The nanobody covered a patch of Bacillus acylphosphatase where a helix lies beside the edge of a β-sheet, offering hydrophobic side chains, polar groups and exposed backbone. All structures and effects on binding described here were computed rather than measured.

Target sequence: MNAVSIIIEGHVQGVGFRYFTALEAANHHVTGWVRNTSDGNVEIEAEGPPLNIQAFIHKVSKGPQFADVTNVSVRELDSIKGYEKFNIKY

Starting nanobody, numbered sequentially rather than by an antibody scheme: QVQLVESGGGSVQAGGSLRLSCAASGSTFSMLTMAWFRQAPGKERENVAVISKNGGSTYYAESVKGRFTISRDNAKNTVYLQMNSLKPEDTAVYYCAAAYLETPGGLRESFVANWGQGTQVTVSS

CDR3 supplied most of the starting interface, reaching Ile57 and Ser61 on the target's helix, Ser73 through Glu76 on one strand, and Asn2 and Val4 on another. The binder's Met31 and Lys53 met the target around Asn71, while framework residue Gln1 touched target His58.

## Glu102Met

Glu102Met, in CDR3, sharply lowered predicted affinity relative to the starting design. The glutamate had hydrogen-bonded to target Ser73 and paired backbone to backbone with target Val74. Methionine lacks the polar tip, which may explain the loss, but the variant could not be placed reliably.

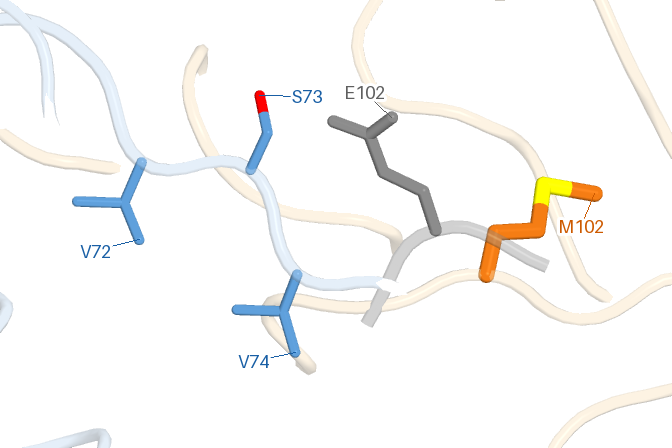
Glu102Met is overlaid on the earlier pose, with the old side chain gray, the new one orange, and target Val72, Ser73 and Val74 blue. Each close-up shows one of several predicted models, with close polar atoms joined by dashes; the description keeps to bonds found in a majority of the models.

## Val112Glu

The calculation strongly disfavored Val112Glu. This CDR3 valine had only grazed target Gln54, so lost contacts hardly explained the result. No dependable binding mode emerged, and the added charge may have disturbed the loop.

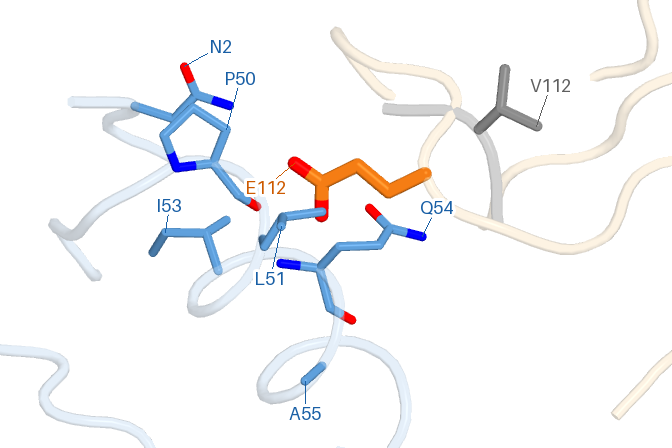
Val112Glu is overlaid on the earlier pose near target Pro50, Ile53 and Gln54.

## Glu102Pro

Predicted affinity fell steeply with Glu102Pro, and the binder's placement became uncertain. Proline removes both the carboxylate and the backbone NH, so it probably compromised the hydrogen bonds to target Ser73 and Val74 together.

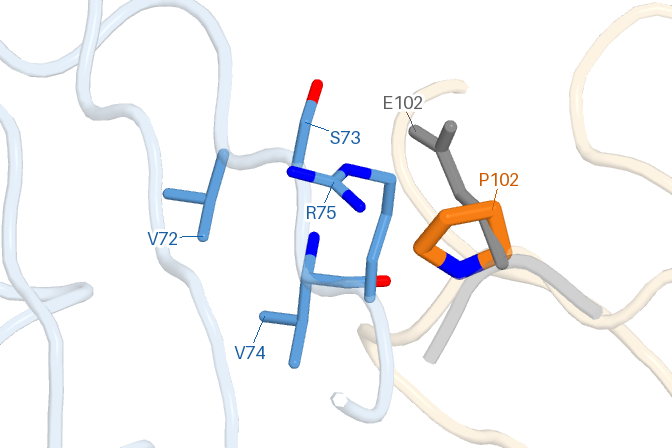
Glu102Pro is overlaid on the earlier pose beside target Val72 through Arg75.

## Ala113Phe

Ala113Phe left predicted affinity essentially unchanged. Where the CDR3 alanine had brushed target Gln54, the ring rested against target His58, and binder Val112 gained a backbone hydrogen bond to Gln54. The extra contacts brought no clear benefit, so the starting design remained the current lead.

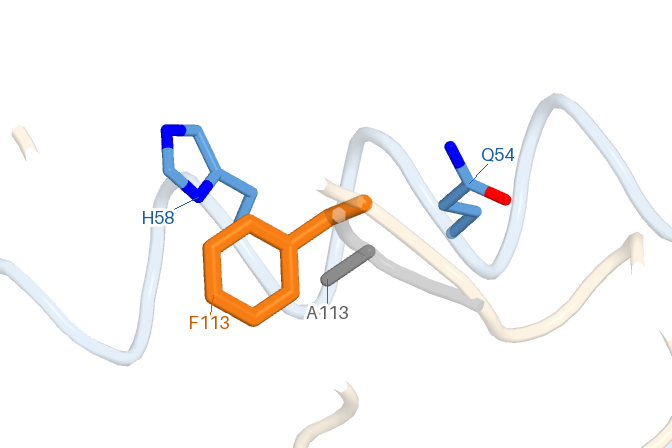
Ala113Phe is shown with target Gln54 and His58.

## Tyr100Phe

The calculation was about neutral on Tyr100Phe. The CDR3 ring still lay against target Ile57, Ser61 and Val74, between helix and strand, and now also met Val72. The hydroxyl thus seemed dispensable, but the substitution was not kept.

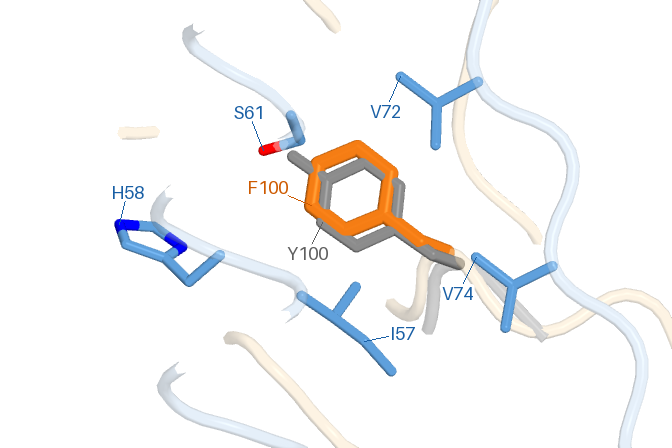
Tyr100Phe is shown among target Ile57, Ser61, Val72 and Val74.

## Arg108Tyr

Arg108Tyr was predicted to destabilize the complex severely. The CDR3 arginine had formed a salt bridge with target Glu76, which neutral tyrosine cannot reproduce. That loss was a plausible cause, though the variant's modelled position was unreliable.

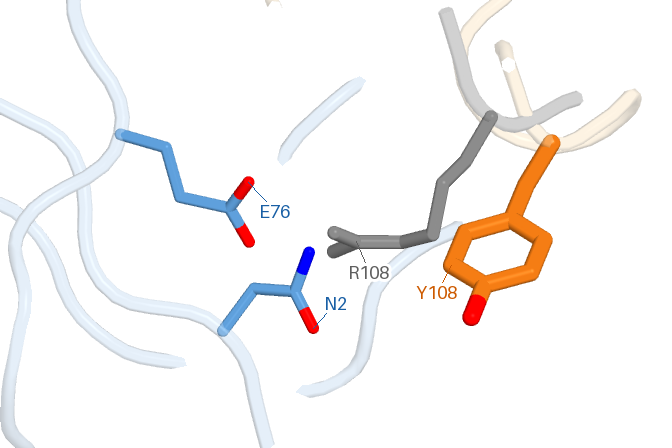
Arg108Tyr is shown with target Asn2 and Glu76.

## Tyr100Trp

Predicted affinity rose with Tyr100Trp, and this variant became the current lead. The indole kept tyrosine's contacts with target Ile57, Ser61 and Val74 and added Val72. Phenylalanine had reached the same residues without benefit, so the new partner alone did not explain the gain. The larger ring may have filled the space between helix and strand more completely.

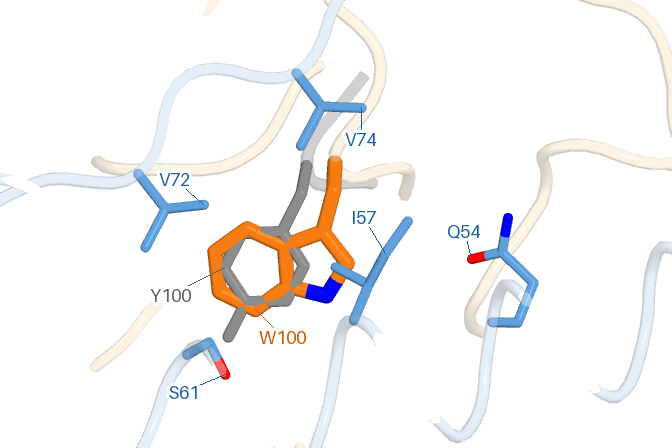
Tyr100Trp is shown among target Ile57, Ser61, Val72 and Val74.

## Arg108Tyr alongside Trp100

Repeated on the current lead, Arg108Tyr again gave much lower predicted affinity. The salt bridge to target Glu76 disappeared, and tyrosine found no lasting contact in its place. Similar results in both backgrounds suggested that the charge pair mattered.

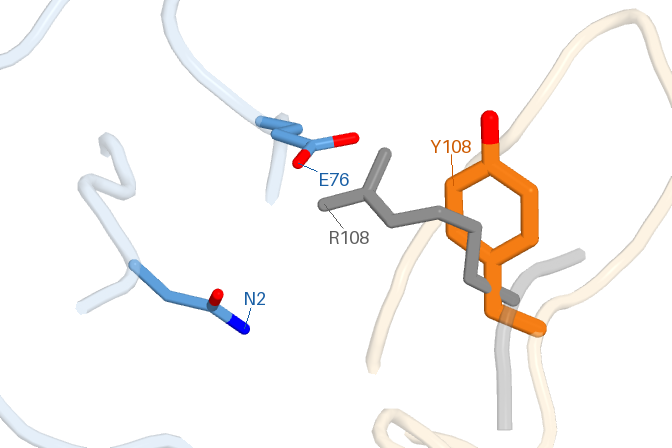
Arg108Tyr is drawn beside target Asn2 and Glu76.

## Leu101Phe

Leu101Phe caused a large decrease in predicted affinity. The CDR3 leucine had nestled against target Val74, Arg75 and Glu76. A rigid, wider ring may not fit that stretch of strand, although there was no trustworthy bound structure to confirm a clash.

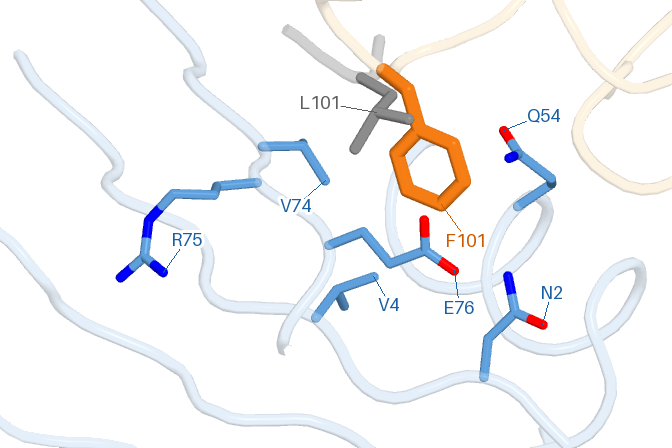
Leu101Phe is shown with target Val74, Arg75 and Glu76.

## Phe111Trp

The calculation strongly favored Phe111Trp, which joined Trp100 in the current lead. The CDR3 phenylalanine had touched Asn2, Val4 and Glu76 on the target's sheet. Tryptophan kept these and extended to Pro50, Ile53 and Gln54 on the helix, with a backbone hydrogen bond to Gln54.

Binder Trp100 also changed partners, giving up target Val74 while gaining contact with Gln54 and His58 and its own backbone hydrogen bond to Gln54. The benefit probably came from bridging sheet and helix and seating the loop more closely against the latter.

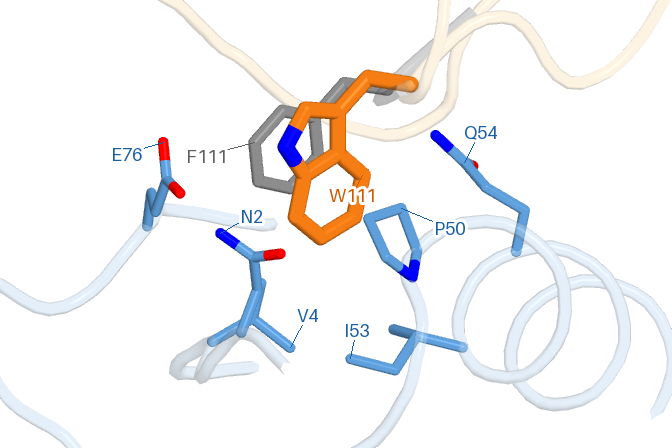
Phe111Trp is shown among target Asn2, Val4, Pro50, Ile53, Gln54 and Glu76.

## Trp111Leu

With Trp111Leu, predicted affinity fell far below that of the current lead. Leucine only skimmed target Asn2, Gln54 and Glu76, apparently too small to span the site. Binder Trp100 returned from target Gln54 to Val74, and binder Glu102 lost a hydrogen bond to the Val74 backbone.

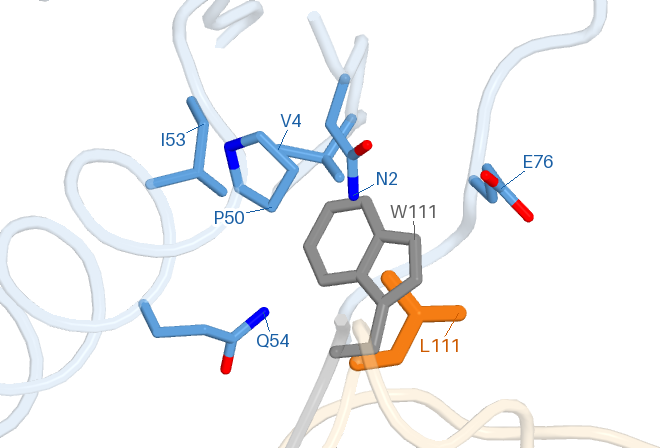
Trp111Leu is shown with target Asn2, Pro50, Gln54 and Glu76.

## Trp100Phe

Trp100Phe was heavily disfavored by the calculation. The smaller ring retained target Ile57, His58 and Ser61 but lost Gln54 and Val72. Binder Glu102 also lost a hydrogen bond to target Val74, and a new contact between binder Met31 and target Val69 did not compensate. This supported the idea that the site suited the full indole.

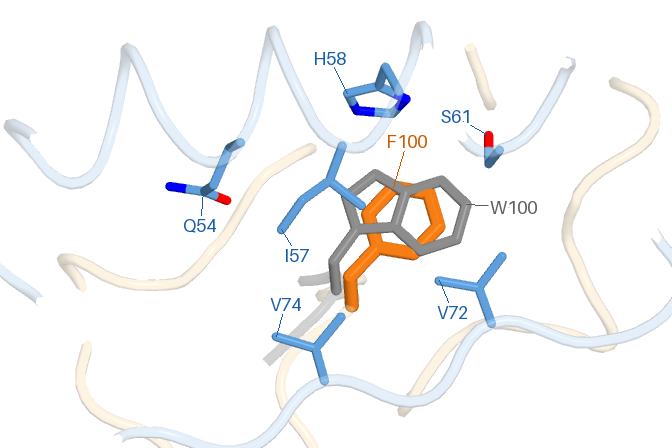
Trp100Phe is shown among target Gln54, Ile57, His58, Ser61 and Val72.

## Ala99Asn

Predicted affinity decreased with Ala99Asn. Both residues at this CDR3 position made only marginal contact with target Gln54, so the effect was probably indirect. Binder Met31 gained target Val69, but binder Gln1 stopped resting against target His58, and binder Glu102 lost a hydrogen bond to target Val74.

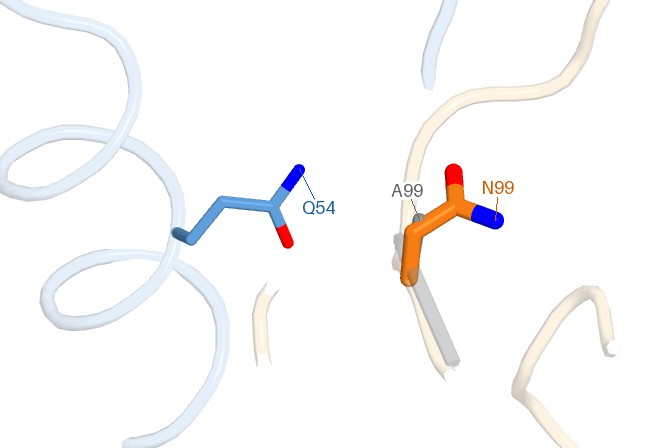
Ala99Asn is shown beside target Gln54.

## Lys53Trp

In CDR2, Lys53Trp was predicted to destabilize the complex greatly. Lysine had hydrogen-bonded to target Asn71, Ser73 and the backbone of Val72. A bulky indole with a single donor seemed a poor replacement for that flexible amine, and the variant had no well-defined placement.

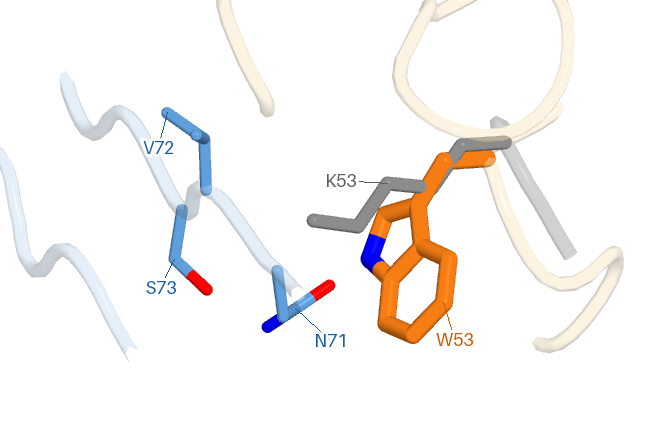
Lys53Trp is shown with target Asn71, Val72 and Ser73.

## Glu102Val

Predicted affinity was much lower with Glu102Val. Valine preserved the backbone pairing with target Val74 and lay against that residue, but lost glutamate's contact with target Ser73 and its side-chain hydrogen bond to the Val74 backbone. Binder Gln1 also lost its packing against target His58. Together with methionine and proline, this suggested that the strand edge called for a polar side chain as well as backbone pairing.

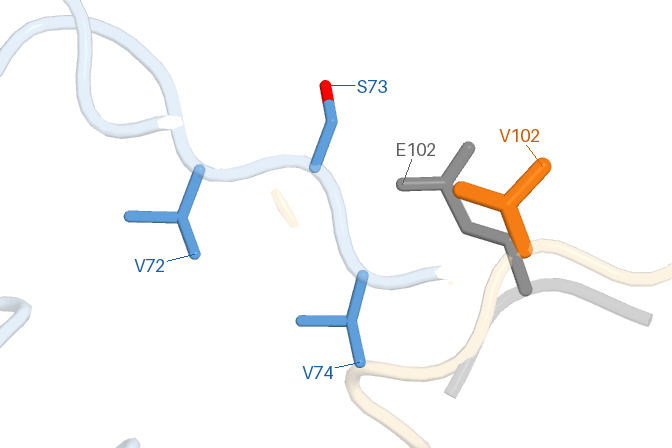
Glu102Val is shown with target Val72, Ser73 and Val74.

## Trp111Tyr

Trp111Tyr made predicted affinity fall sharply. Tyrosine held target Asn2, Val4 and Glu76 and hydrogen-bonded to Glu76, but no longer reached the helix. Binder Trp100 traded target Gln54 for Val74, and binder Gln1 lost its hydrogen bond to target His58. Binder Glu102 gained a hydrogen bond to target Ser73 and a salt bridge to Arg75, yet these apparently could not replace the helix contacts.

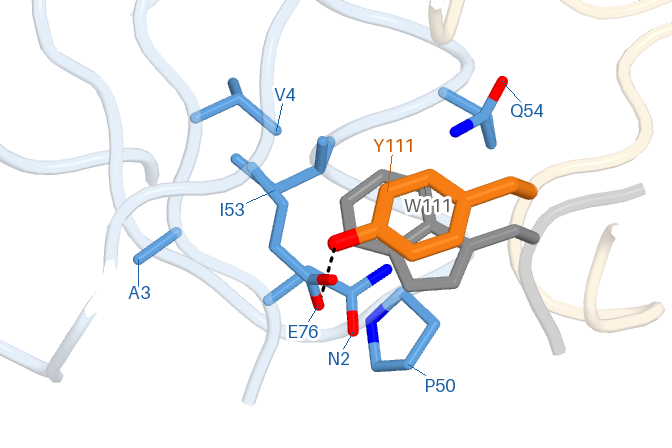
Trp111Tyr is shown among target Asn2, Val4, Pro50, Ile53, Gln54 and Glu76.

## The resulting design and the target's preferences

The best design carried Tyr100Trp and Phe111Trp. Its predicted affinity was far higher than the starting nanobody's, and its interface was modelled with confidence.

Final sequence: QVQLVESGGGSVQAGGSLRLSCAASGSTFSMLTMAWFRQAPGKERENVAVISKNGGSTYYAESVKGRFTISRDNAKNTVYLQMNSLKPEDTAVYYCAAAWLETPGGLRESWVANWGQGTQVTVSS

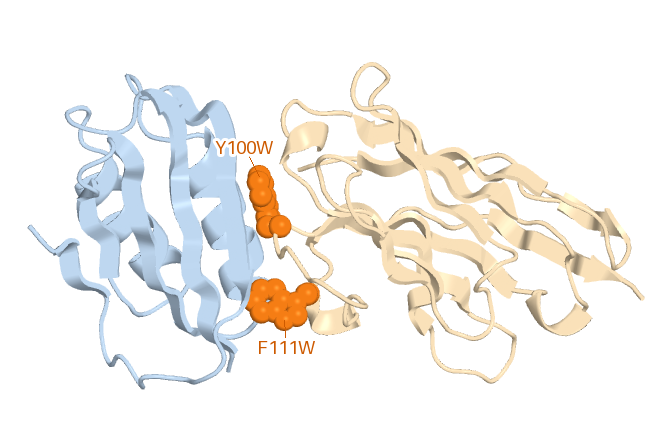
The whole final complex is shown with the target pale blue, the binder pale orange, and the Tyr100Trp and Phe111Trp side chains as orange spheres.

The predictions favored large aromatic side chains where the target's helix meets its sheet. Tryptophan was the best residue tried at binder positions 100 and 111, where each touched both elements and made a backbone hydrogen bond to target Gln54. Smaller replacements for either were strongly disfavored, even aromatic ones.

Along the strand, the predictions favored keeping the binder's original chemistry: the hydrogen-bonding amine of Lys53, the compact aliphatic side chain of Leu101, the polar side chain and free backbone NH of Glu102, and the positive charge of Arg108 opposite target Glu76. They argued against aromatic bulk at 53, 101 and 108, nonpolar residues at 102, glutamate at 112 and asparagine at 99. Light contact did not make a position safe to change, and added bulk was predicted to help only where it bridged helix and sheet.